# Editing an antibody Fv against a Verrucomicrobiota ankyrin repeat protein

This site posed a problem of mixed chemistry. Its helices presented aromatic and aliphatic side chains among acidic and basic ones, while the adjoining loop offered valines, charges and exposed backbone. A binder had to cover the nonpolar surface while giving nearby polar groups suitable partners. The target was an ankyrin repeat domain-containing protein from Verrucomicrobiota, possibly a single domain of it, and the binder was an antibody Fv. All structures and outcomes here were computed, and none was measured.

Target sequence: MGQLAFLEVIPQDHLVEEIQPPLLVAIAEANIGDANLLLQNRNNVDVNQNYLYFAVQSGSEAMVNLISNRFDRRQCMDWIFSVVDGRTLYQLANENDNIHRLLDGYINQND

Starting Fv: VH: QVQLQESGPGLVKPSETLSLTCTVSGSSITGYDVHWVRQPPGKGLEGLGVIDTIDSTNYNSALMSRVTISKDNSKSQVSLKMSSLTAADTAVYYCARASNAPPDIVWGQGTTVTVSS VL: DIQMTQSPSSLSASLGDRVTISCSASQGIRDALNWYQQKPDGTVKLLIYYADELQSGVPSRFSGSGSGTDYTLTISSLQPEDIATYYCQQIVELPFTFGGGTKLEIK

The two are predicted to dock like this:
């Protein structure tokens, strides 16, 4: 119940796939092993803006990298500049210098 | 097709409170951010604030003491209230419904508000 | 708040001309920049998002470029229906802020 309470902060626009609840829990807990396992060999994972949001909230650089590299850049850009709780995700990341730098690097990969 | 229509008084007196309503037809407003933007005569666009999908608000810092944005999902309506009006608040007022995945912004037609004695 | 400065404030050009409009931010905005077109009747539509992504249904003569603090909207061959005022807006941090606008007229 506690981990799934995070889902109530951000409304879902998509159908929830069977793997989304345990994936969101693994992301929120910064459980890299479980997140990798859930994403392994899956090409049709529905996009969910909560993936990157919870990765950023977790404070785990490894989780932010995992999520930002698993989904295409366009989807991640959409998530980074989405407004949640009166802020963009980019603004939220300003609270953690390492995560902020990581997102900046990701945004500027267009070389 | 989605349409946004602003409504409210066209003429209001100084010191009064402006109350505008943005009505969205052709879709719900659940899952979207709604912005209010104004444009004084002959001037540029000025954002007033936003109410997001969880009803959190962020307001223009110069106006935040006077501005309140609220919404009613069941009526597909978003309201703007602005207190302590002066002539400087004369403008066309727009609402805009926004999403970020993918970006989609639909603007209302705008409504003219004149603040005059 | 992030200040957006737009130039020129107005310009006149001939049909078929290449037109450029500049937008400068008071700090880096990470390509999180929209361009809007406001027609003379007051209707507003999104042209470009994330600095260089063309919105669906917008003619390919419109393009965006830039990085960091400096961004440009380009119309490659000006058409009569492009008479409008153009605005940039940063969307990196709330409150989102607009440039002052560029009024485009056709000679």
């Amino acid at each position: 119940m506690g981990q799934l309470a995070f889902l109530e902060v951000i409304p879902q626009d998509h159908l929830v796939e069977e793997i989304q609840p345990p994936l969101l829990v693994a992301i929120a807990e910064a459980n890299i092993g479980d997140a990798n396992l859930l994403l392994q060999n899956r090409n049709n994972v529905d996009v969910n803006q909560n993936y990157l949001y919870f990765a950023v909230q977790s404070g785990s650089e490894a989780m932010v990298n995992l999520i930002s590299n698993r989904f295409d850049r366009r989807q991640c850009m959409d998530w980074i500049f989405s407004v949640v709780d009166g802020r963009t995700l980019y603004q939220l990341a300003n609270e953690n210098d390492n995560i902020h730098r990581l997102l900046d690097g990701y945004i500027n990969q267009n070389d | 097709q989605v349409q946004l229509q602003e409504s409210g008084p066209g003429l209001v007196k100084p010191s009064e409170t402006l109350s505008l309503t943005c009505t969205v037809s052709g879709s719900s407003i659940t899952g979207y951010d709604v912005h209010w933007v104004r444009q004084p005569p002959g001037k540029g666009l000025e954002g007033l604030g936003v109410i997001d999908t969880i009803d959190s608000t962020n307001y223009n810092s110069a106006l935040m003491s006077r501005v309140t944005i609220s919404k009613d999902n069941s009526k597909s309506q978003v309201s703007l209230k602005m207190s302590s009006l002066t002539a400087a608040d004369t403008a066309v007022y727009y609402c805009a419904r926004a999403s970020n995945a993918p970006p989609d912004i639909v603007w209302g037609q705008g409504t003219t508000v004149t603040v005059s004695s | 708040d992030i200040q957006m400065t737009q130039s020129p404030s107005s310009l006149s050009a001939s049909l078929g001309d290449r037109v450029t409009i500049s937008c400068s931010a008071s700090q880096g905005i990470r390509d999180a920049l929209n361009w809007y077109q406001q027609k003379p009747d007051g209707t507003v539509k999104l042209l470009i998002y994330y600095a260089d992504e063309l919105q669906s249904g917008v003619p390919s003569r419109f393009s965006g470029s830039g990085s960091g603090t400096d961004y440009t909207l380009t119309i490659s061959s000006l058409q009569p229906e492009d008479i409008a005022t153009y605005y940039c807006q940063q969307i990196v941090e709330l409150p989102f802020t607009f440039g002052g606008g560029t009024k485009l007229e056709i000679k």

HC and LC mark the binder's heavy and light chains, each numbered sequentially rather than by an antibody scheme. Each round tested an edit on the parent sequence, meaning the best design up to that point.

In the starting model, CDR-H2 lay against target D85 and G86, and CDR-H3 reached target D78 and S82. CDR-L1 and CDR-L2 faced the helical surface, while CDR-L3 spanned target F81, Y90 and the loop between them.

## Round 1: HC T53S

HC T53S was a predicted loss for binding. This CDR-H2 threonine had no consistent target contact, and with serine the complex could not be modelled reliably. Removing a methyl group may have loosened the loop beside HC D52 and I54, which did touch the target, but the contacts gave no direct explanation.

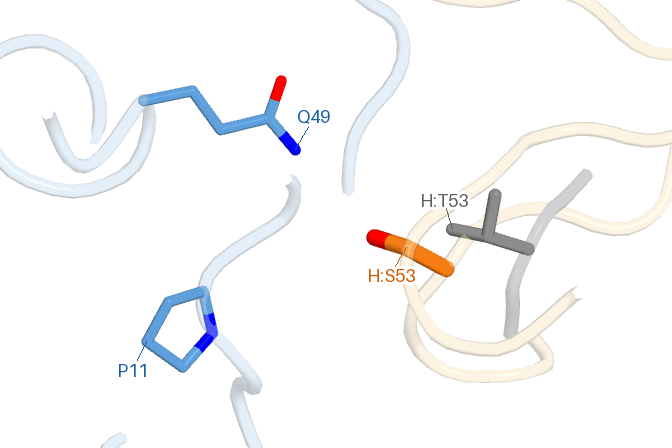
HC T53S near target P11 and Q49, with the old side chain in gray, the new one in orange and target residues in blue. Here and below, any dashes link polar atoms that lie close in one sampled model; the description keeps to bonds found in a majority of the models.

## Round 2: LC V92L

LC V92L came next, and the predicted call was sharply reduced binding. In CDR-L3, the valine rested against target F81 and Y90 while its backbone hydrogen-bonded to target T88. The leucine variant had no trustworthy placement. Leucine is also nonpolar but reaches farther, so it may have fitted the aromatic surface less well.

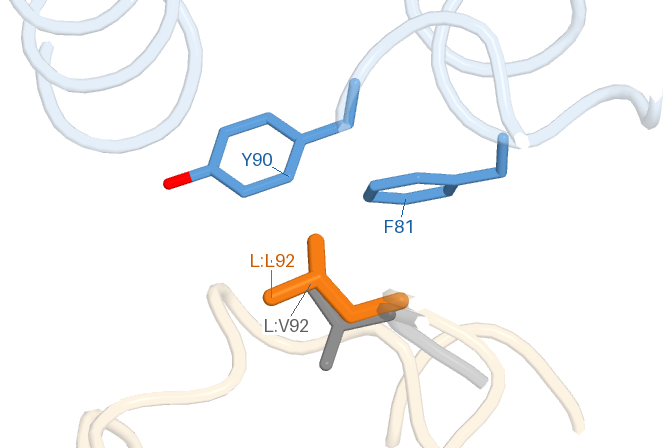
LC V92L beside target F81 and Y90.

## Round 3: HC N58Q

Modelling HC N58Q suggested severely impaired binding. The CDR-H2 asparagine had hydrogen-bonded to the backbone of target G86, whereas the glutamine variant's binding geometry was uncertain. The amide was retained on a longer side chain, which pointed to reach as a possible problem.

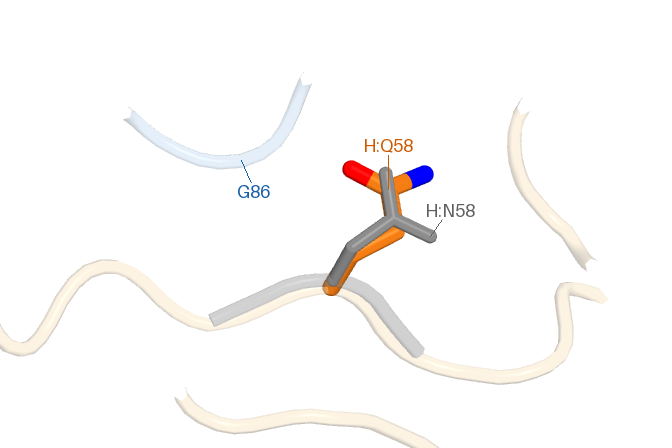
HC N58Q near target G86, with the variant laid onto the parent's pose.

## Round 4: LC L94E

LC L94E was likely a major setback. This CDR-L3 leucine lay against target V83, G86 and R87, with a backbone hydrogen bond to target Q91. No dependable complex emerged with glutamate. Although target R87 offered an opposite charge, the leucine had probably supplied nonpolar cover that a carboxylate could not.

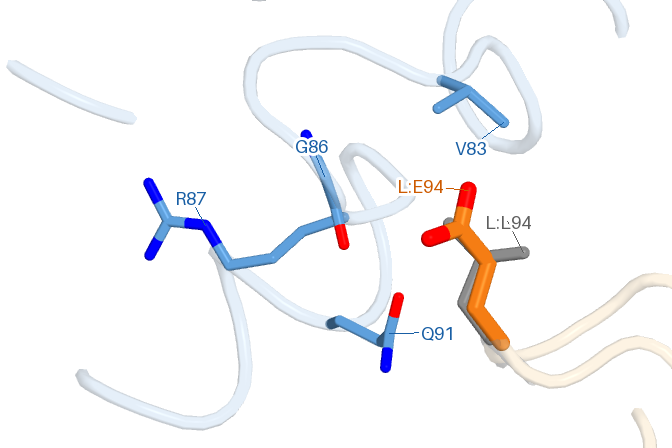
LC L94E among target V83, G86, R87 and Q91, with the variant superimposed on the parent's pose.

## Round 5: HC G31V

Next to the parent sequence, HC G31V was predicted to bind worse. The CDR-H1 glycine had no persistent target contact, and the valine variant could not be placed with confidence. Branched valine restricts backbone shapes that glycine allows, a possible cause that the contacts could not confirm.

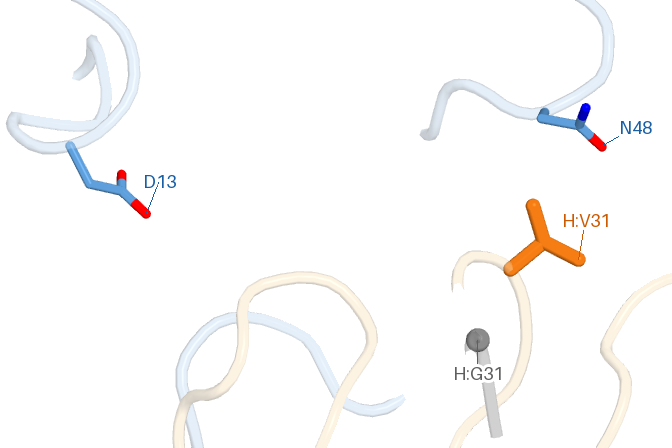
HC G31V near target D13 and N48.

## Round 6: LC L94K

The LC L94K variant, modelled with the target, seemed a much weaker binder. Lysine replaced the leucine covering target V83, G86 and R87, and the pose again became unreliable. A positive charge would sit poorly near target R87, but glutamate had also fared badly. The simpler inference was that this position favored an uncharged, hydrophobic side chain.

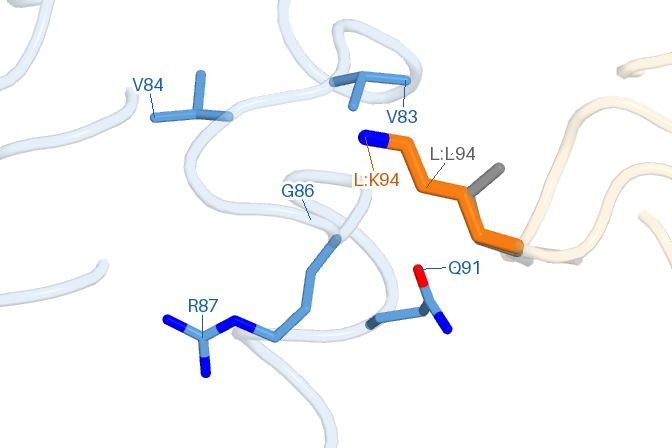
LC L94K overlaid on the parent's pose, with target V83, V84, G86, R87 and Q91.

## Round 7: LC V92W

LC V92W was a large predicted loss for binding. Tryptophan might in principle stack with target F81 and Y90, which the valine had touched, but no credible arrangement was found. Together with the leucine result, this suggested limited room for a larger side chain.

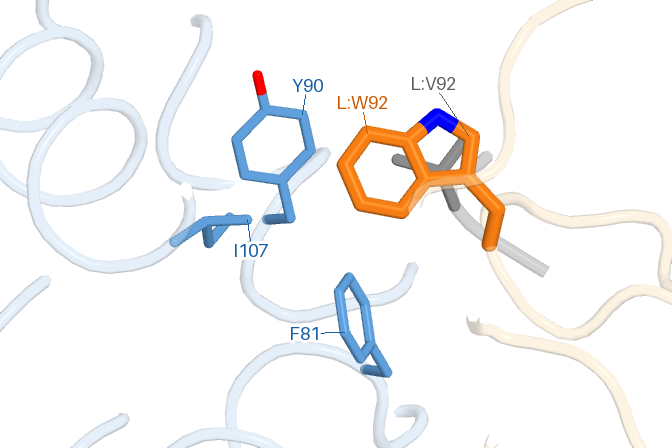
LC V92W with target F81, Y90 and I107.

## Round 8: HC S99M

For HC S99M, the predicted call was enhanced binding. Neither serine nor methionine at this CDR-H3 position held a lasting target contact. Elsewhere, HC N100 gained a hydrogen bond to the backbone of target D78 and contact with target F81, while HC D33 settled against target V83. Methionine may therefore have acted indirectly, by changing how the loop sat. The edit was carried into the parent sequence.

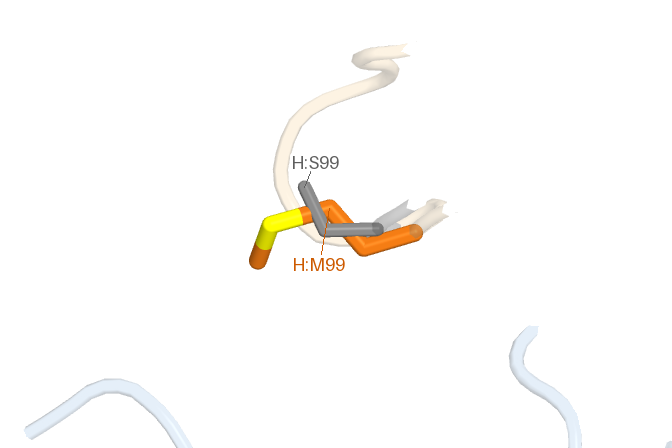
HC S99M, with no target residue close enough to be drawn.

## Round 9: LC F96Y

In the model, LC F96Y appeared to impair binding greatly. The CDR-L3 phenylalanine had nestled against target V83 and T88, and with tyrosine the complex was poorly defined. The added hydroxyl may have crowded this spot or been buried without a hydrogen-bond partner.

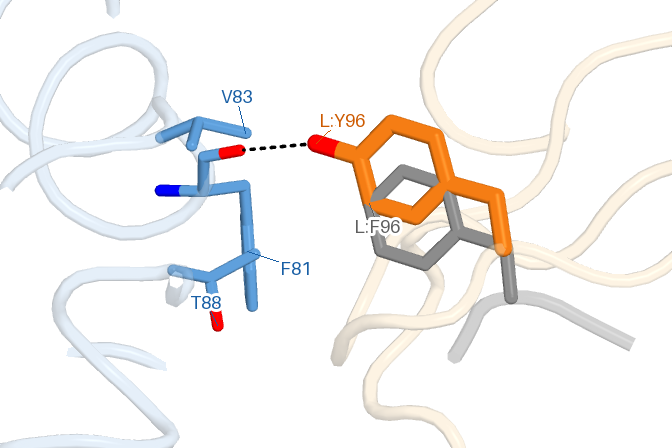
LC F96Y beside target F81, V83 and T88.

## Round 10: LC V92L

LC V92L, now on the parent carrying HC S99M, was likely a setback. This time leucine retained valine's contacts with target F81 and Y90 and the backbone hydrogen bond to target T88. LC E93 also gained a hydrogen bond to target N94. However, the HC D33 and N100 contacts acquired in round 8 disappeared. The larger residue may have shifted the Fv at the heavy chain's expense, consistent with the earlier preference for valine.

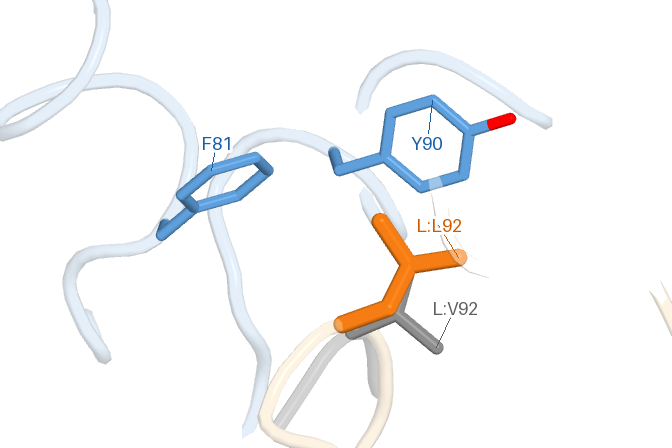
LC V92L against target F81 and Y90.

## Round 11: HC P103R

Compared with the parent sequence, HC P103R was predicted to bind far better. The CDR-H3 proline had only grazed target D78. Arginine formed a salt bridge with it and lay against both target D78 and R74, despite sharing the latter's charge.

There were apparent costs: HC N100 lost its contacts with target D78, F81 and S82, and LC E53 came near the like-charged target D111. Pairing a long, basic side chain with the aspartate probably outweighed these, although removing proline may also have freed the loop. The edit was kept alongside HC S99M.

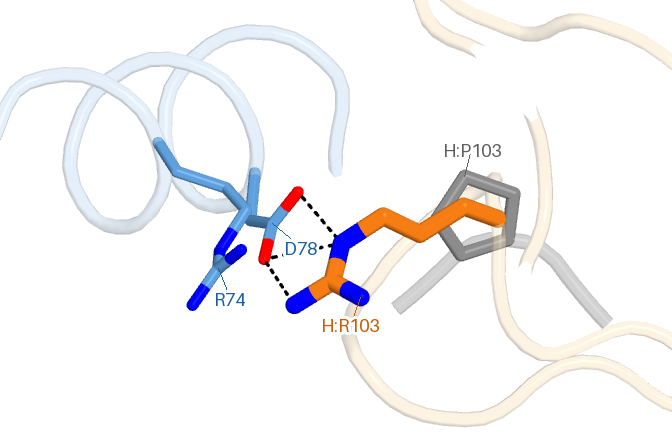
HC P103R with target R74 and D78.

## Round 12: HC D33G

Modelled in complex, the HC D33G variant seemed a stronger binder. The CDR-H1 aspartate had only brushed target V83, and glycine made no regular contact. LC E53 regained the salt bridge to target R74 seen in the starting model and was no longer close to target D111. HC R103 lost its close packing with target D78 but kept the salt bridge. Removing a carboxylate beside a nonpolar valine may have eased the fit. The edit joined the parent sequence.

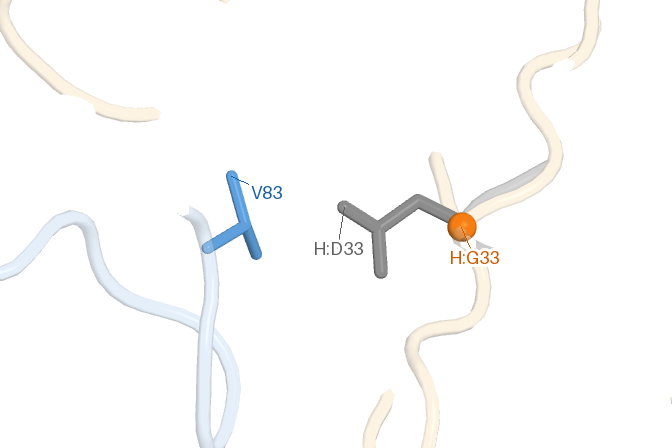
HC D33G near target V83.

## Round 13: HC R103Y

HC R103Y was a steep predicted loss for binding. Arginine had lain along target R74 and paired with target D78, whereas tyrosine scarcely reached either. Relief of the like-charge pairing and a new contact between HC I54 and target P11 did not compensate. Since both proline and tyrosine fared worse than arginine, the salt bridge seemed more important than bulk or the absence of proline.

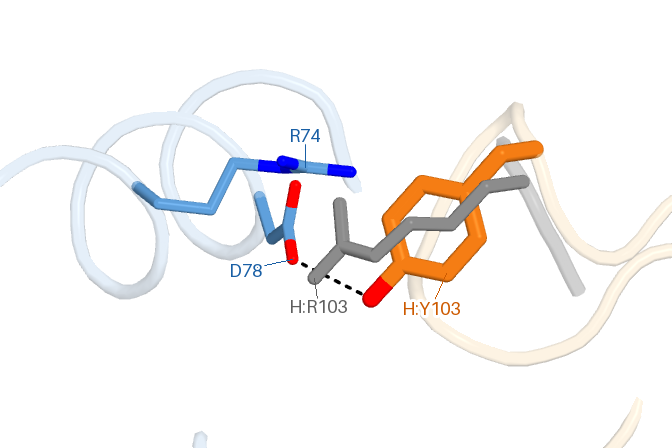
HC R103Y beside target R74 and D78.

## Round 14: LC D31I

The predicted call on LC D31I was essentially unchanged binding. The CDR-L1 aspartate had no stable target contact. Isoleucine reached target M77 and I107, a reasonable hydrophobic match, and HC D52 gained contact with target V84. The contacts did not explain why this brought no benefit, and the parent sequence was retained.

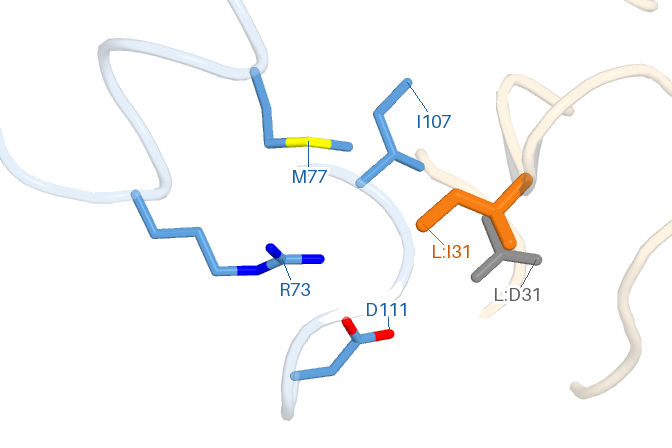
LC D31I with target R73, M77, I107 and D111.

## Round 15: HC N58R

When modelled, HC N58R appeared to impair binding. Arginine preserved asparagine's hydrogen bond to the backbone of target G86, and HC N100 gained a backbone hydrogen bond to target S82, but the salt bridge between LC E53 and target R74 was lost. As with glutamine, extra length may have disturbed the fit, even with the local bond intact. The edit was dropped.

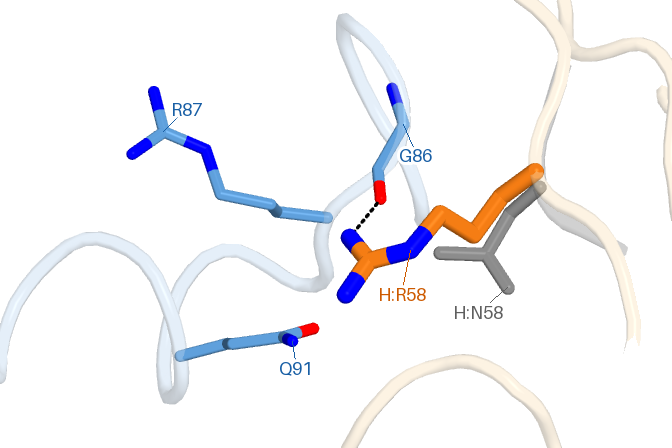
HC N58R near target G86, R87 and Q91.

## Round 16: LC R30S

LC R30S was likely a setback. The CDR-L1 arginine had stretched across target Y90, D104 and I107, hydrogen-bonding to the tyrosine and forming a salt bridge with the aspartate. Serine still touched target Y90 and hydrogen-bonded to it and to target D104, but gave up the salt bridge and the packing against target D104 and I107. Hydrogen bonds alone apparently could not replace arginine's charge and reach, so the parent sequence stood.

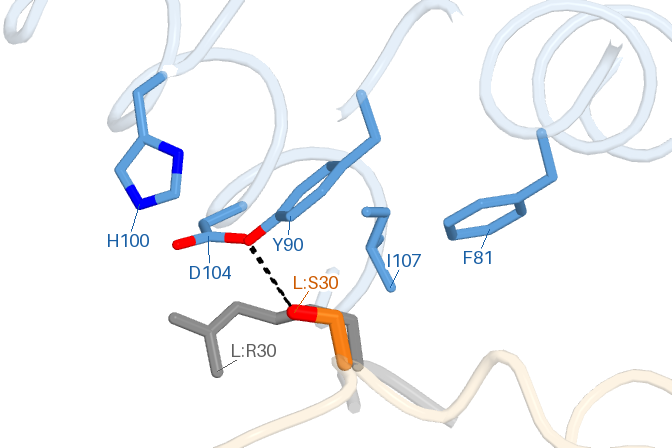
LC R30S among target F81, Y90, H100, D104 and I107.

## The resulting design

The best design carried HC D33G/S99M/P103R with an unchanged light chain. It was predicted to bind far better than the starting Fv, and its interface was modelled with confidence.

Final Fv: VH: QVQLQESGPGLVKPSETLSLTCTVSGSSITGYGVHWVRQPPGKGLEGLGVIDTIDSTNYNSALMSRVTISKDNSKSQVSLKMSSLTAADTAVYYCARAMNAPRDIVWGQGTTVTVSS VL: DIQMTQSPSSLSASLGDRVTISCSASQGIRDALNWYQQKPDGTVKLLIYYADELQSGVPSRFSGSGSGTDYTLTISSLQPEDIATYYCQQIVELPFTFGGGTKLEIK

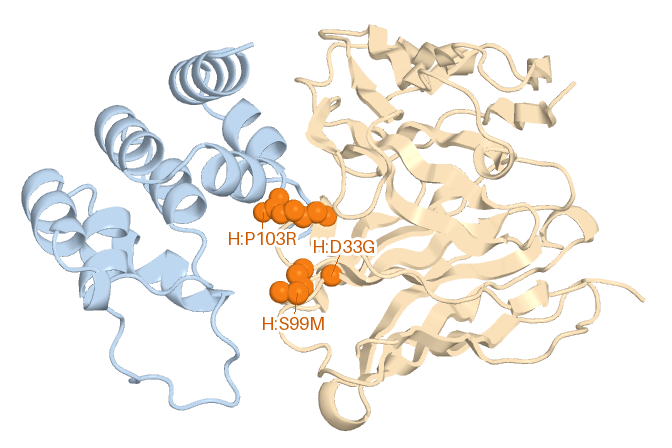
The whole final complex, with the target in pale blue, the binder in pale orange and side chains that differ from the start as orange spheres.

## What the predictions favored

On the helices, the predictions favored long, basic side chains facing the target's aspartates: HC R103 at target D78 and LC R30 at target D104. LC Y49 and E53 engaged target R74, and LC Y50 hydrogen-bonded to target M77 and D78, though these binder positions were never edited.

Across target F81, V83, T88 and Y90, the preference was for closely fitted nonpolar residues in CDR-L3: compact LC V92, uncharged LC L94 and hydroxyl-free LC F96. At target D85 and G86, short polar side chains supplied hydrogen bonds, from the untested HC D52 and S56 and from HC N58, which outperformed both longer replacements. Positions without steady contacts also mattered, with glycine favored at HC 31 and 33, threonine at HC 53 and methionine at HC 99.

The predictions argued against enlarging LC V92 or HC N58, charging LC L94, adding a hydroxyl to LC F96, or giving up either arginine's salt bridge. Extra hydrophobic contact at LC 31 brought no predicted gain.